The binder, an antibody Fv, covered a patch of its target where short helices meet loops, a surface of prolines, leucines and threonines broken by a few acidic side chains. The target was an HNH endonuclease from Paenibacillus, a member of a family of DNA-cutting enzymes; the sequence may be one domain of it.

Target sequence: MDPSEDRCECCGRSGVETTIHHLTPKEYGGVKLPTALLCIPCHRHIHHLFTNKQLIDLELTTISALQLNPAMQSFIRWIRKTPPGTIPKSRKSRNVRRRR

Starting binder, VH and VL: VH: EVQLQESGPSLVKPSQTLSLTCSVTGDSITYRHWSWIRKFPGNKLEYMGYILGERIRSYHPSLKSRISITRDTSKNQYYLQLNSVTTEDTATYYCARSYYGYWGQGTSVTVSS VL: DIVLTQSPATLSVTPGDSVSLSCRASQSVGKYLHWYQQKSHESPRLLIKYASTLVSGIPSRFSGSGSGTDFTLSINSVETEDFGMYFCQQIESMPRTFGGGTKLEIK

Here is the predicted structure of the unmutated complex.
Amino acid sequence: MDPSEDRCECCGRSGVETTIHHLTPKEYGGVKLPTALLCIPCHRHIHHLFTNKQLIDLELTTISALQLNPAMQSFIRWIRKTPPGTIPKSRKSRNVRRRR
Amino acid sequence: EVQLQESGPSLVKPSQTLSLTCSVTGDSITYRHWSWIRKFPGNKLEYMGYILGERIRSYHPSLKSRISITRDTSKNQYYLQLNSVTTEDTATYYCARSYYGYWGQGTSVTVSS
Amino acid sequence: DIVLTQSPATLSVTPGDSVSLSCRASQSVGKYLHWYQQKSHESPRLLIKYASTLVSGIPSRFSGSGSGTDFTLSINSVETEDFGMYFCQQIESMPRTFGGGTKLEIK
């Protein structure tokens, strides 16, 4: 299979290399629950924004929930301007800096 | 279309256990957060807790000693058990998938001798 | 627990008036605040999520604003079907908590 034809389920860009994201973190039993295919920048950014406990508590365990989250929307708008073959440096959002 | 419906007794005596069922159609209970919420007389809402997957439960701290939320995926149902009820537990009980705004119709429970 | 204080407790208005309902959090909840409407004998209805995102199917006369500790639900030109209870809810911290509600009633 040609990774360059993949589509990121989070940002919607096509022609990106994707990785498997467990929508419910594996440490909370998510290995038996649904996954999503995300481009490397989206997958990395989710883990920069949110701890695993935050993913659970904020109910960020579906793609639609991630896409509606204000911090993720900010990142998605930004990454959609980036060519599919580029893996930019991650950016942290203000959402992560004070979350418990 | 996602629908939730609560069922269970409308009257429970003090010190007994309140047991409610939420029956879900139009979605699988397997992988989303499924919640119980209650509304007291006087319009005060309380988030009681949720269940996610096989092992994840989260309960309001004031209820932790007497609440249990469980599920049966083969019936697509999840359950509330509240032990040792008092008159202060008189409320309308809702099941909800509140992230997307789906709620059951609510079931009124009175705790009275 | 994060306490949400809604004001006023009751707001009496005539249809056509524009109103604002306040929700104040005891500590910052960022944008993690939702607004619900509940009419008599009905279940709560989600109106606004994440402080300002209007839910699909909710009339555009509803809007939300704020972040951190101070939040506002606005209704532009109240209609007769808008009377009922309004609740804010924070989901930033467990336990999730609701405000005490504002009753919107006909004058």
């Amino acid at each position: 299979m040609d990774p360059s034809e993949d589509r990121c389920e989070c940002c919607g860009r096509s022609g990106v290399e994707t990785t498997i994201h467990h929508l419910t973190p594996k440490e909370y039993g998510g290995v038996k629950l649904p996954t999503a295919l995300l481009c490397i920048p989206c997958h990395r950014h989710i883990h920069h924004l949110f701890t695993n406990k935050q993913l659970i508590d904020l109910e960020l365990t579906t793609i639609s929930a991630l896409q509606l989250n204000p911090a993720m929307q900010s990142f998605i708008r930004w990454i959609r301007k980036t060519p599919p073959g580029t893996i930019p440096k991650s950016r942290k959002s203000r959402n992560v800096r004070r979350r418990r | 279309e996602v629908q939730l419906q609560e069922s269970g007794p409308s009257l429970v005596k003090p010190s007994q256990t309140l047991s409610l069922t939420c029956s879900v159609t139009g979605d699988s209970i397997t992988y989303r957060h499924w919640s119980w919420i209650r509304k007291f007389p006087g319009n005060k809402l309380e988030y009681m807790g949720y269940i996610l997957g096989e092992r994840i439960r989260s309960y309001h701290p004031s209820l932790k000693s007497r609440i249990s939320i469980t599920r049966d995926t083969s019936k697509n149902q999840y359950y509330l058990q509240l032990n040792s009820v008092t008159t202060e537990d008189t409320a309308t009980y809702y099941c909800a998938r509140s992230y997307y705004g789906y709620w059951g119709q609510g079931t009124s429970v009175t705790v009275s001798s | 627990d994060i306490v949400l204080t809604q004001s006023p407790a009751t707001l009496s208005v005539t249809p056509g008036d524009s109103v604002s309902l306040s929700c104040r959090a005891s500590q910052s909840v960022g944008k993690y605040l939702h607004w619900y409407q509940q009419k008599s004998h009905e279940s709560p209805r989600l109106l606004i999520k994440y402080a300002s995102t209007l839910v699909s199917g909710i009339p555009s006369r509803f809007s939300g604003s704020g972040s951190g500790t101070d939040f506002t639900l606005s209704i532009n030109s109240v209609e007769t079907e808008d009377f009922g209870m309004y609740f804010c809810q924070q989901i930033e911290s467990m336990p999730r908590t609701f405000g005490g509600g504002t009753k919107l009633e006909i004058k």

Residues marked VH or VL belong to the binder, and all others to the target. Numbers run sequentially along each chain, so they may differ from standard antibody schemes. At the outset, VH Tyr31 lay on Pro34, VH His33 hydrogen-bonded to the backbone of Ile56, and VH Tyr99 rested on Glu59. VL Tyr32 packed on Leu58 and hydrogen-bonded to Asn69, VL Tyr50 covered Asn69 and Pro70, and VL Arg96 formed a salt bridge with Glu59. Structures and outcomes alike were computed, and no experiment has yet tested them.

### Mutant 1: VH Arg55Asn, VL Tyr32Phe

VH Arg55, in CDR-H2, had no steady contact with the target. VL Tyr32, in CDR-L1, packed on Leu58 and hydrogen-bonded to Asn69. With both replacements, predicted binding was much weaker than for the parent, here the starting design, which was kept. The model found no placement reliable enough to read contacts from. Phe keeps the ring but lacks the hydroxyl, so losing the bond to Asn69 may have contributed; VH Arg55Asn could not be separated from it.

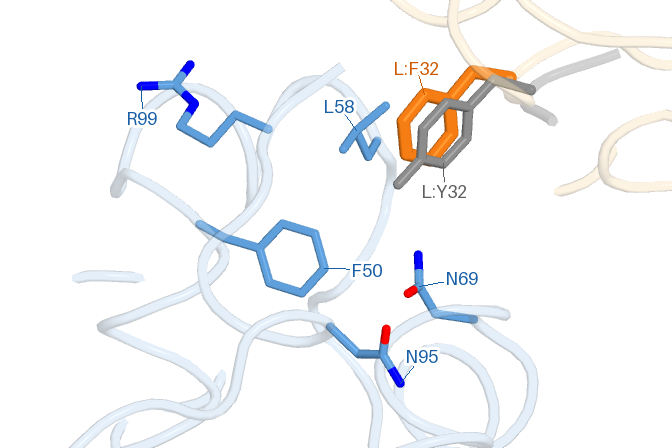
VL Tyr32Phe near target residues Phe50, Leu58, Asn69, Asn95 and Arg99, with the old side chain gray, the new one orange and the target blue. Here and below, any dashes link polar atoms that lie close in one sampled model; the description keeps to bonds found in a majority of the models.

### Mutant 2: VH Ile56Thr, VL Lys31Leu, VL Met94Leu

VH Ile56, in CDR-H2, packed on Tyr28 and Ile56 of the target. VL Lys31 only grazed Pro70, and VL Met94, in CDR-L3, packed on Asp57. Computed binding went up, and this mutant became the parent. VH Thr56 now hydrogen-bonded to the backbone of Tyr28, VL Leu31 packed on Pro70, and VL Leu94 held the place on Asp57. VH Arg32 also came to rest on Thr62. A nonpolar side chain probably suits Pro70 better than a charged one, though the three replacements were not tested apart.

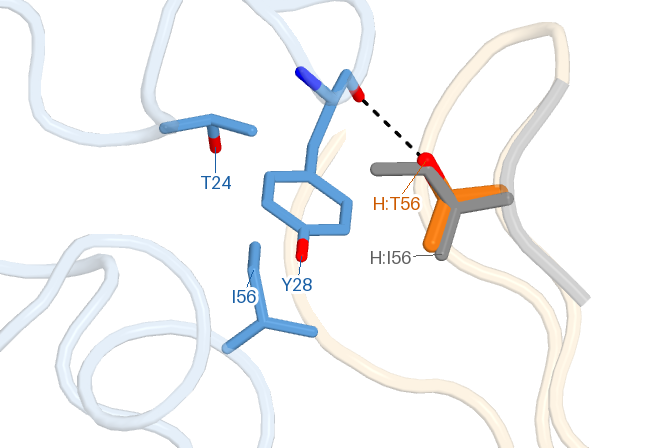
VH Ile56Thr near target residues Thr24, Tyr28 and Ile56.

### Mutant 3: VH Arg32His, VL Arg96Met

VH Arg32, in CDR-H1, packed on Thr62. VL Arg96 paired with Glu59 in a salt bridge, packed on it, and hydrogen-bonded to the backbone of Asp57. The modelled interaction became far weaker, and the parent stood. No trustworthy arrangement emerged. Met has no charge to offer Glu59, so the lost salt bridge is a reasonable suspect, but the pair was tested together.

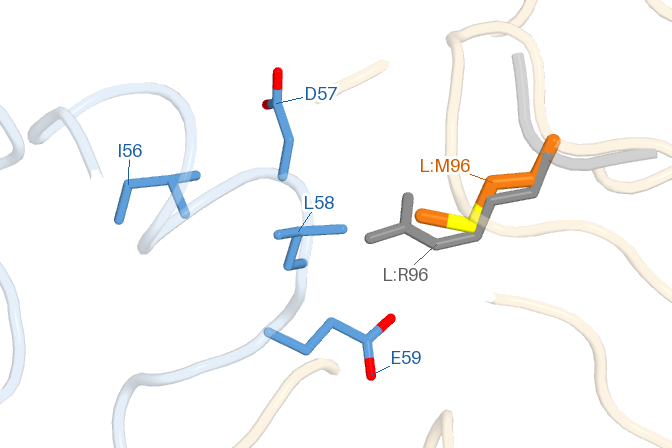
VL Arg96Met, laid onto the parent's pose, near target residues Ile56, Asp57, Leu58 and Glu59.

### Mutant 4: VH His33Trp, VH Arg55Asn, VH Tyr99Trp

VH His33 hydrogen-bonded to the backbone of Ile56 and packed on Ile56, Glu59 and Thr61. VH Arg55 now skimmed Lys26, Glu27, Tyr28 and Gly29. VH Tyr99, in CDR-H3, lay on Glu59 and Ala65 and hydrogen-bonded to the backbone of Ala65. Computed binding went down sharply, leaving the parent in place, and the contacts could not be modelled with confidence. Two bulky Trp side chains may have crowded a closely packed region, but no single replacement can be blamed.

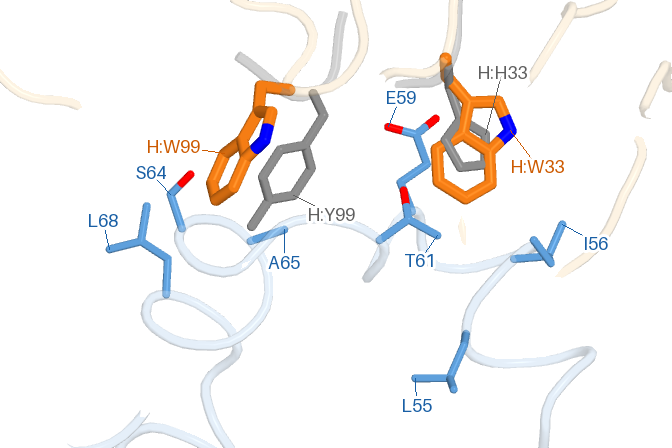
VH His33Trp and VH Tyr99Trp near target residues Leu55, Ile56, Glu59, Thr61, Ser64, Ala65 and Leu68.

### Mutant 5: VH Arg55Asn, VH Tyr99Phe, VL Tyr32Asp

The parent's contacts at VH Arg55 and VH Tyr99 were those just described, and VL Tyr32 still joined Leu58 and Asn69. Here too predicted binding was much weaker, so the parent was retained. The prediction gave no dependable view of the new side chains. VL Asp32 carries a charge and no ring, a poor match for nonpolar Leu58, which may explain part of the loss.

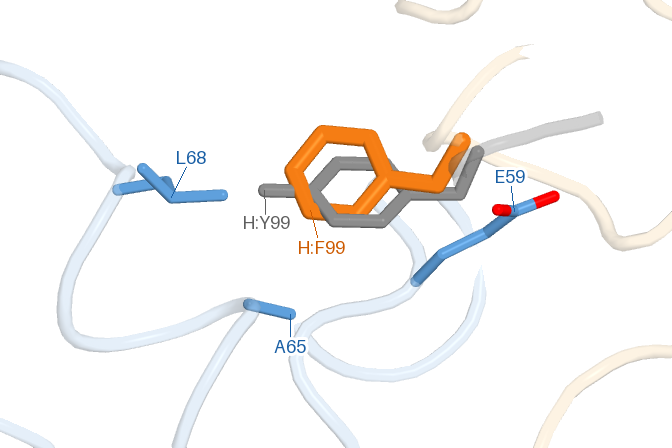
VH Tyr99Phe near target residues Glu59, Ala65 and Leu68.

### Mutant 6: VH Tyr31Arg, VH Tyr100Leu

VH Tyr31, in CDR-H1, packed on Leu33 and Pro34; VH Tyr100, in CDR-H3, had no steady contact with the target. Predicted binding was essentially unchanged, and the parent was kept. VH Arg31 still packed on Pro34, while VH Leu100 remained without a steady partner. The long Arg side chain could presumably cover the proline much as Tyr had.

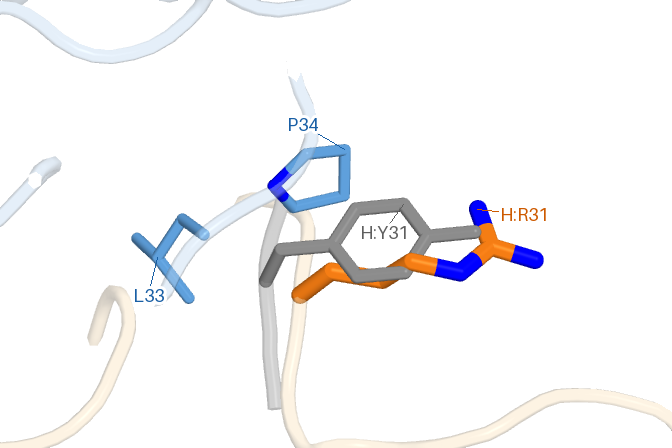
VH Tyr31Arg near target residues Leu33 and Pro34.

### Mutant 7: VH Thr30Asn, VH Ser98Arg, VL Leu94Tyr

VH Thr30 lightly brushed Leu33, and VH Ser98 did the same to Glu59. VL Leu94 packed on Asp57. The modelled interaction weakened greatly, so the parent remained. Once more no contacts could be assigned with confidence. VH Arg98 and VL Tyr94 are much larger than the side chains they replaced, and lack of room is one possible cause.

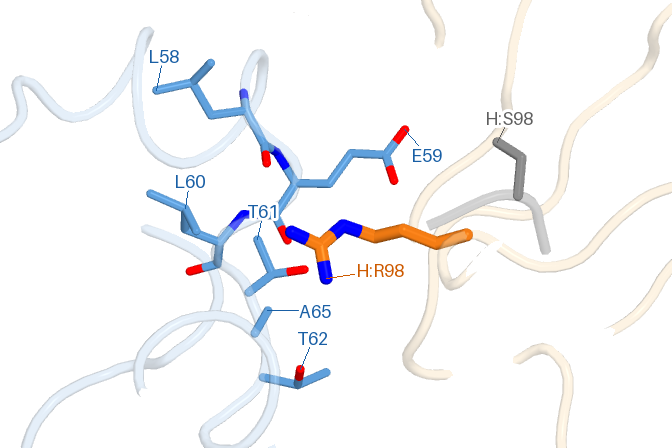
VH Ser98Arg, laid onto the parent's pose, near target residues Leu58, Glu59, Leu60, Thr61, Thr62 and Ala65.

### Mutant 8: VH Arg55Asn, VL Leu31Tyr

VH Arg55 lay lightly along Lys26 to Gly29, and VL Leu31 packed on Pro70. Computed binding fell steeply, and the parent was not displaced. The complex was again too uncertain to interpret in detail. Asn is shorter than Arg and uncharged, so lost reach toward this loop is plausible, but VL Leu31Tyr could equally have been responsible.

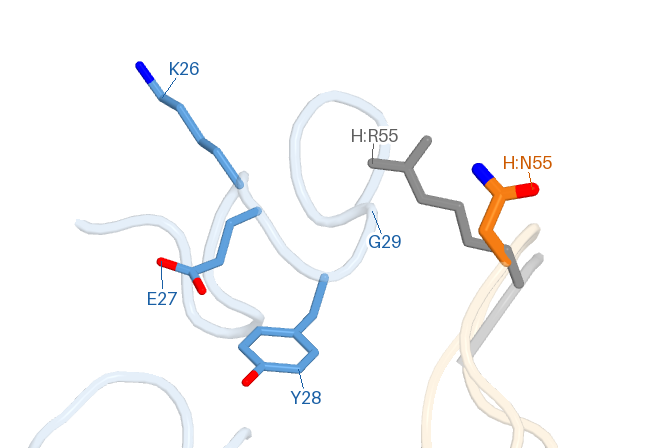
VH Arg55Asn near target residues Lys26, Glu27, Tyr28 and Gly29.

### Mutant 9: VH Arg32His, VH Gly53Asn, VL Thr53Asn

VH Arg32 packed on Thr62, VH Gly53 just reached Leu33, and VL Thr53, in CDR-L2, had no steady contact. Predicted binding was stronger, and this mutant became the new parent. VH Asn53 hydrogen-bonded to the backbone of Tyr28, and VH Thr56 now packed on Tyr28 as well. VH His32 kept only a light touch on Thr62, VL Asn53 grazed Leu68, and VH Leu52 let go of Ile56. The polar side chain that Gly lacked offers a likely reason for the gain.

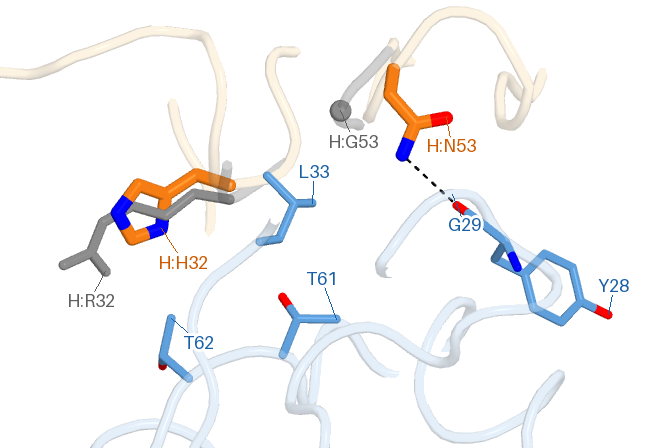
VH Gly53Asn and VH Arg32His near target residues Tyr28, Gly29, Leu33, Thr61 and Thr62.

### Mutant 10: VL Tyr50Trp, VL Leu94Tyr

VL Tyr50 packed on Leu68, Asn69 and Pro70, and VL Leu94 on Asp57. The modelled interaction became much weaker, and the parent was kept. VL Trp50 held Leu68 and Pro70 but not Asn69, while VL Tyr94 had no steady contact. The backbone of VH Tyr99 gained a hydrogen bond to Glu59, which did not offset the loss. The bulkier ring at VL 94 apparently fitted poorly beside Asp57, though VL Trp50 may share the blame.

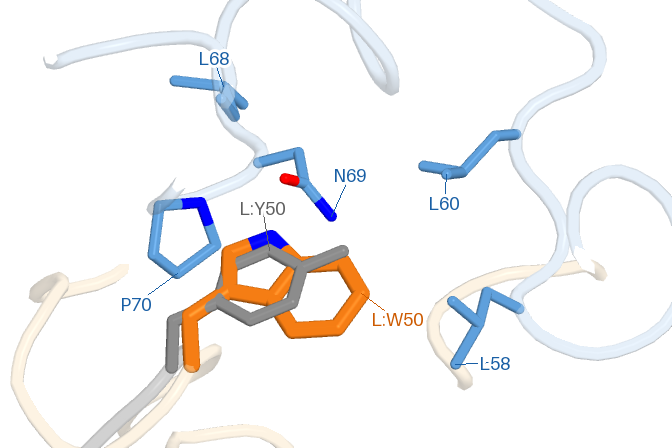
VL Tyr50Trp near target residues Leu58, Leu60, Leu68, Asn69 and Pro70.

### Mutant 11: VH Tyr100Asp, VL Glu92Leu

VH Tyr100 skimmed Glu59, and VL Glu92, in CDR-L3, skimmed Leu58. Computed binding went up by a large margin, and this mutant became the parent. Yet VH Asp100 made no steady contact, and VL Leu92 touched Leu58 as lightly as Glu had. A nonpolar side chain may sit more easily beside Leu58 than a charged one, but the contacts do not account for so large a gain.

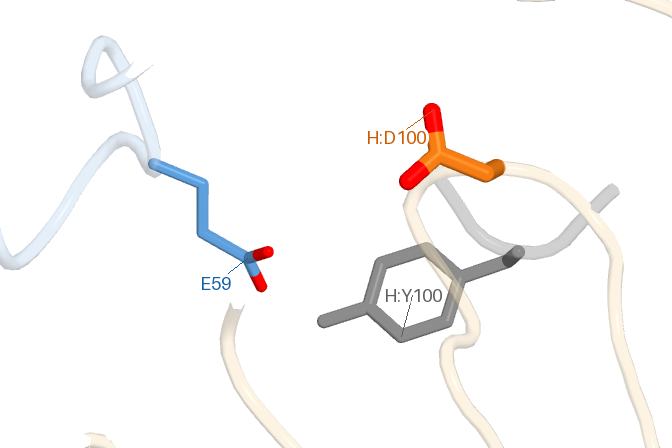
VH Tyr100Asp near target residue Glu59.

### Mutant 12: VH Tyr31Asp, VH Leu52Ile, VL Leu94Tyr

VH Tyr31 now packed on Pro34 and Thr62 and hydrogen-bonded to the backbone of Thr61. VH Leu52, in CDR-H2, grazed Thr24, Tyr28 and Ile56, and VL Leu94 packed on Asp57. Predicted binding was far weaker, and the parent stood. VH Asp31 kept only Pro34, VH Ile52 packed on Ile56, and VL Tyr94 lost its steady contact. Asp is probably too short to replace Tyr's wider reach, but the share due to each replacement is unknown.

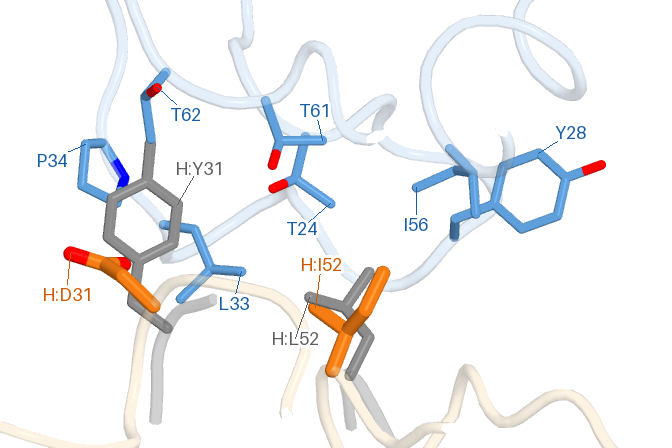
VH Tyr31Asp and VH Leu52Ile near target residues Thr24, Tyr28, Leu33, Pro34, Ile56, Thr61 and Thr62.

### Mutant 13: VH Thr30Leu, VH Asn53Tyr, VH Tyr99Gly

VH Thr30 brushed Leu33, VH Asn53 hydrogen-bonded to the backbone of Tyr28, and VH Tyr99 packed on Glu59 and Ala65. Computed binding dropped heavily, so the parent was retained. VH Leu30 still only brushed Leu33, VH Tyr53 packed on Gly29 without the former bond, and VH Gly99 kept just a backbone hydrogen bond to Glu59. VH Tyr31 shifted to Leu33, losing Thr61 and Thr62, while VH Leu52 packed on Ile56. Gly has no side chain to fill the space left by Tyr, a likely part of the loss.

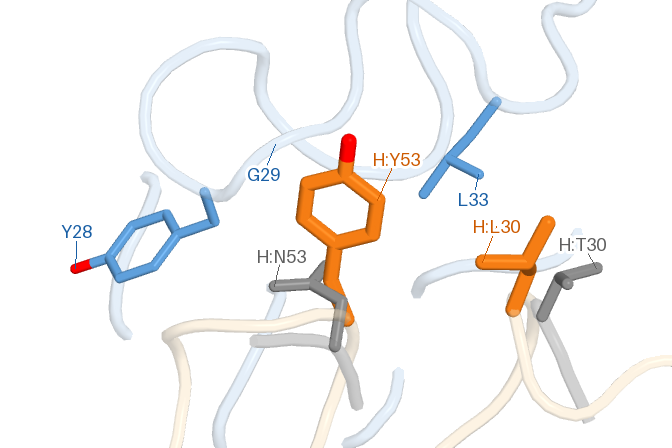
VH Asn53Tyr and VH Thr30Leu near target residues Tyr28, Gly29 and Leu33.

### Mutant 14: VH Asn53Thr, VH Tyr99Leu, VL Tyr50Ile

VH Asn53 and VH Tyr99 began with the contacts given for the previous mutant, and VL Tyr50 packed on Leu68, Asn69 and Pro70. The modelled interaction was plainly weaker, and the parent was kept. VH Thr53 preserved the bond to the Tyr28 backbone and packed on Gly29. VH Leu99 lost Ala65, VL Ile50 lost Asn69, and VL Arg96 no longer packed on Glu59. Smaller, non-aromatic side chains at VH 99 and VL 50 probably covered less of the target.

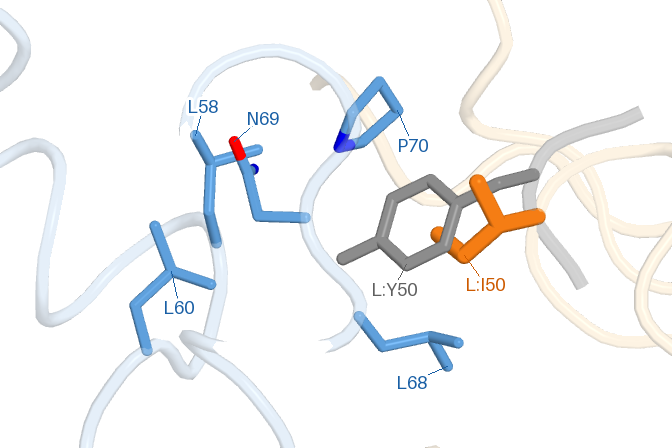
VL Tyr50Ile near target residues Leu58, Leu60, Leu68, Asn69 and Pro70.

### Mutant 15: VH Thr56Tyr, VL Ile91Gly, VL Leu94Ile

VH Thr56 packed on Tyr28 and hydrogen-bonded to its backbone. VL Ile91 lightly touched Asp57 and Leu58, and VL Leu94 packed on Asp57. Predicted binding held level, so the parent stayed. VH Tyr56 kept the packing but not the bond, VL Gly91 still grazed Leu58, and VL Ile94 still packed on Asp57. VH Tyr31 gained Thr61 and VH Leu52 gained Ile56, while VL Arg96 stopped packing on Glu59. Ile is close to Leu in size and polarity, which fits the contact kept at VL 94.

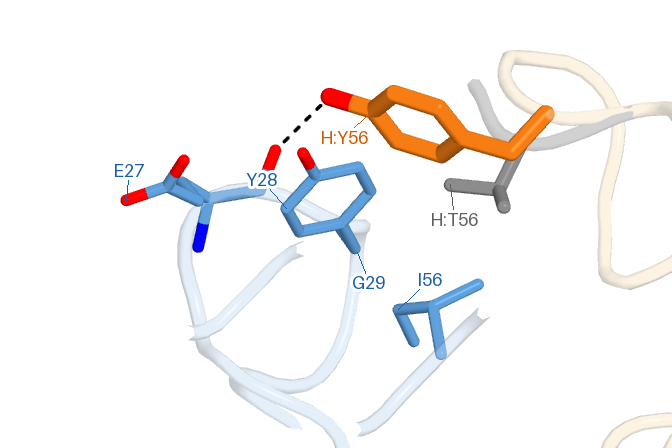
VH Thr56Tyr near target residues Glu27, Tyr28, Gly29 and Ile56.

### Mutant 16: VH His33Val, VL Asn53Phe

VH His33 hydrogen-bonded to the backbone of Ile56 and packed on Glu59; VL Asn53 grazed Leu68 and Gln73. Computed binding was about the same, and the parent was not replaced. VH Val33 kept Glu59 but lost the bond, and VL Phe53 packed on Leu68. VH Tyr50 gained packing on Ile56 and a hydrogen bond to Asp57, VH Tyr31 gained packing on Thr61, and VH Thr56 lost its bond to Tyr28. These gains may have balanced the losses.

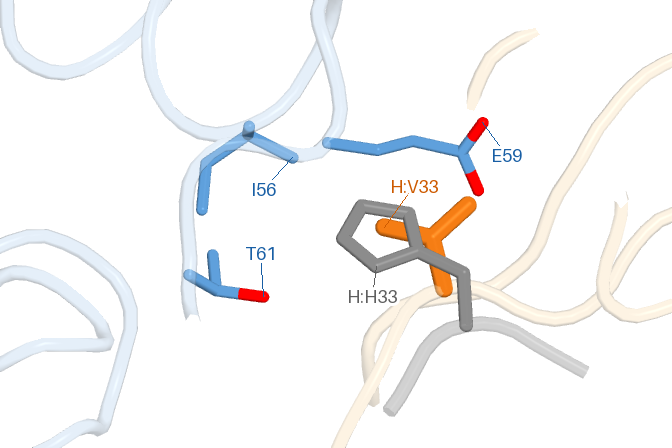
VH His33Val near target residues Ile56, Glu59 and Thr61.

### The design that stood at the end

The best design overall was mutant 11, with computed binding far stronger than the starting design's. It carried VH Arg32His, Gly53Asn, Ile56Thr and Tyr100Asp, and VL Lys31Leu, Thr53Asn, Glu92Leu and Met94Leu.

Final binder, VH and VL: VH: EVQLQESGPSLVKPSQTLSLTCSVTGDSITYHHWSWIRKFPGNKLEYMGYILNERTRSYHPSLKSRISITRDTSKNQYYLQLNSVTTEDTATYYCARSYDGYWGQGTSVTVSS VL: DIVLTQSPATLSVTPGDSVSLSCRASQSVGLYLHWYQQKSHESPRLLIKYASNLVSGIPSRFSGSGSGTDFTLSINSVETEDFGMYFCQQILSLPRTFGGGTKLEIK

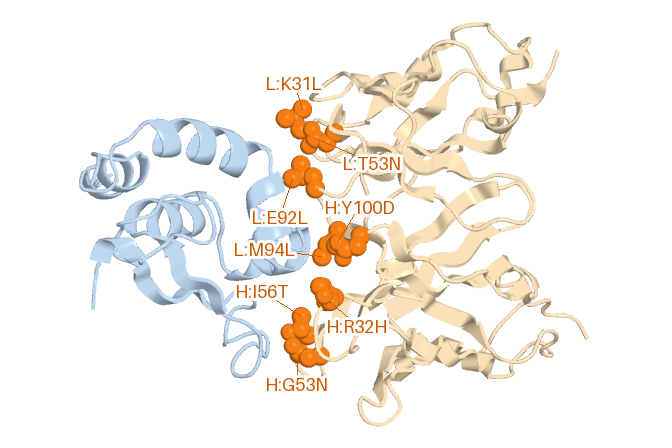
The whole final complex, with the target pale blue, the binder pale orange and the side chains that differ from the start shown as orange spheres.

### What this target wants from a binder

The predictions favored an aromatic VH Tyr99 over Glu59 and Ala65; Trp, Phe, Gly and Leu there all appeared in weaker mutants, though never alone. They likewise favored VL Tyr50 across Leu68, Asn69 and Pro70, and VL Tyr32, whose ring met Leu58 and whose hydrogen bond reached Asn69. VL Arg96 supplied the positive charge facing Glu59, and its one replacement, by Met, accompanied a large loss.

Around Tyr28, small polar side chains at VH 53 and VH 56 suited the exposed backbone, although Tyr was tolerated at VH 56. Leu at VL 31 matched Pro70. At VL 94, Leu or Ile kept hold of Asp57, whereas Tyr appeared only in much weaker mutants. VH 31 accepted Arg in an earlier parent, but Asp came with a large loss. VH 33 tolerated Val, while Trp arrived in a failing combination. VH 100 was permissive: Leu was neutral and Asp was part of the largest gain, for reasons the contacts leave open.

The clearest caution concerned VH Arg55. Its replacement by Asn came with a large predicted loss all four times, always beside another change, so keeping Arg was the favored choice even though its contacts looked slight.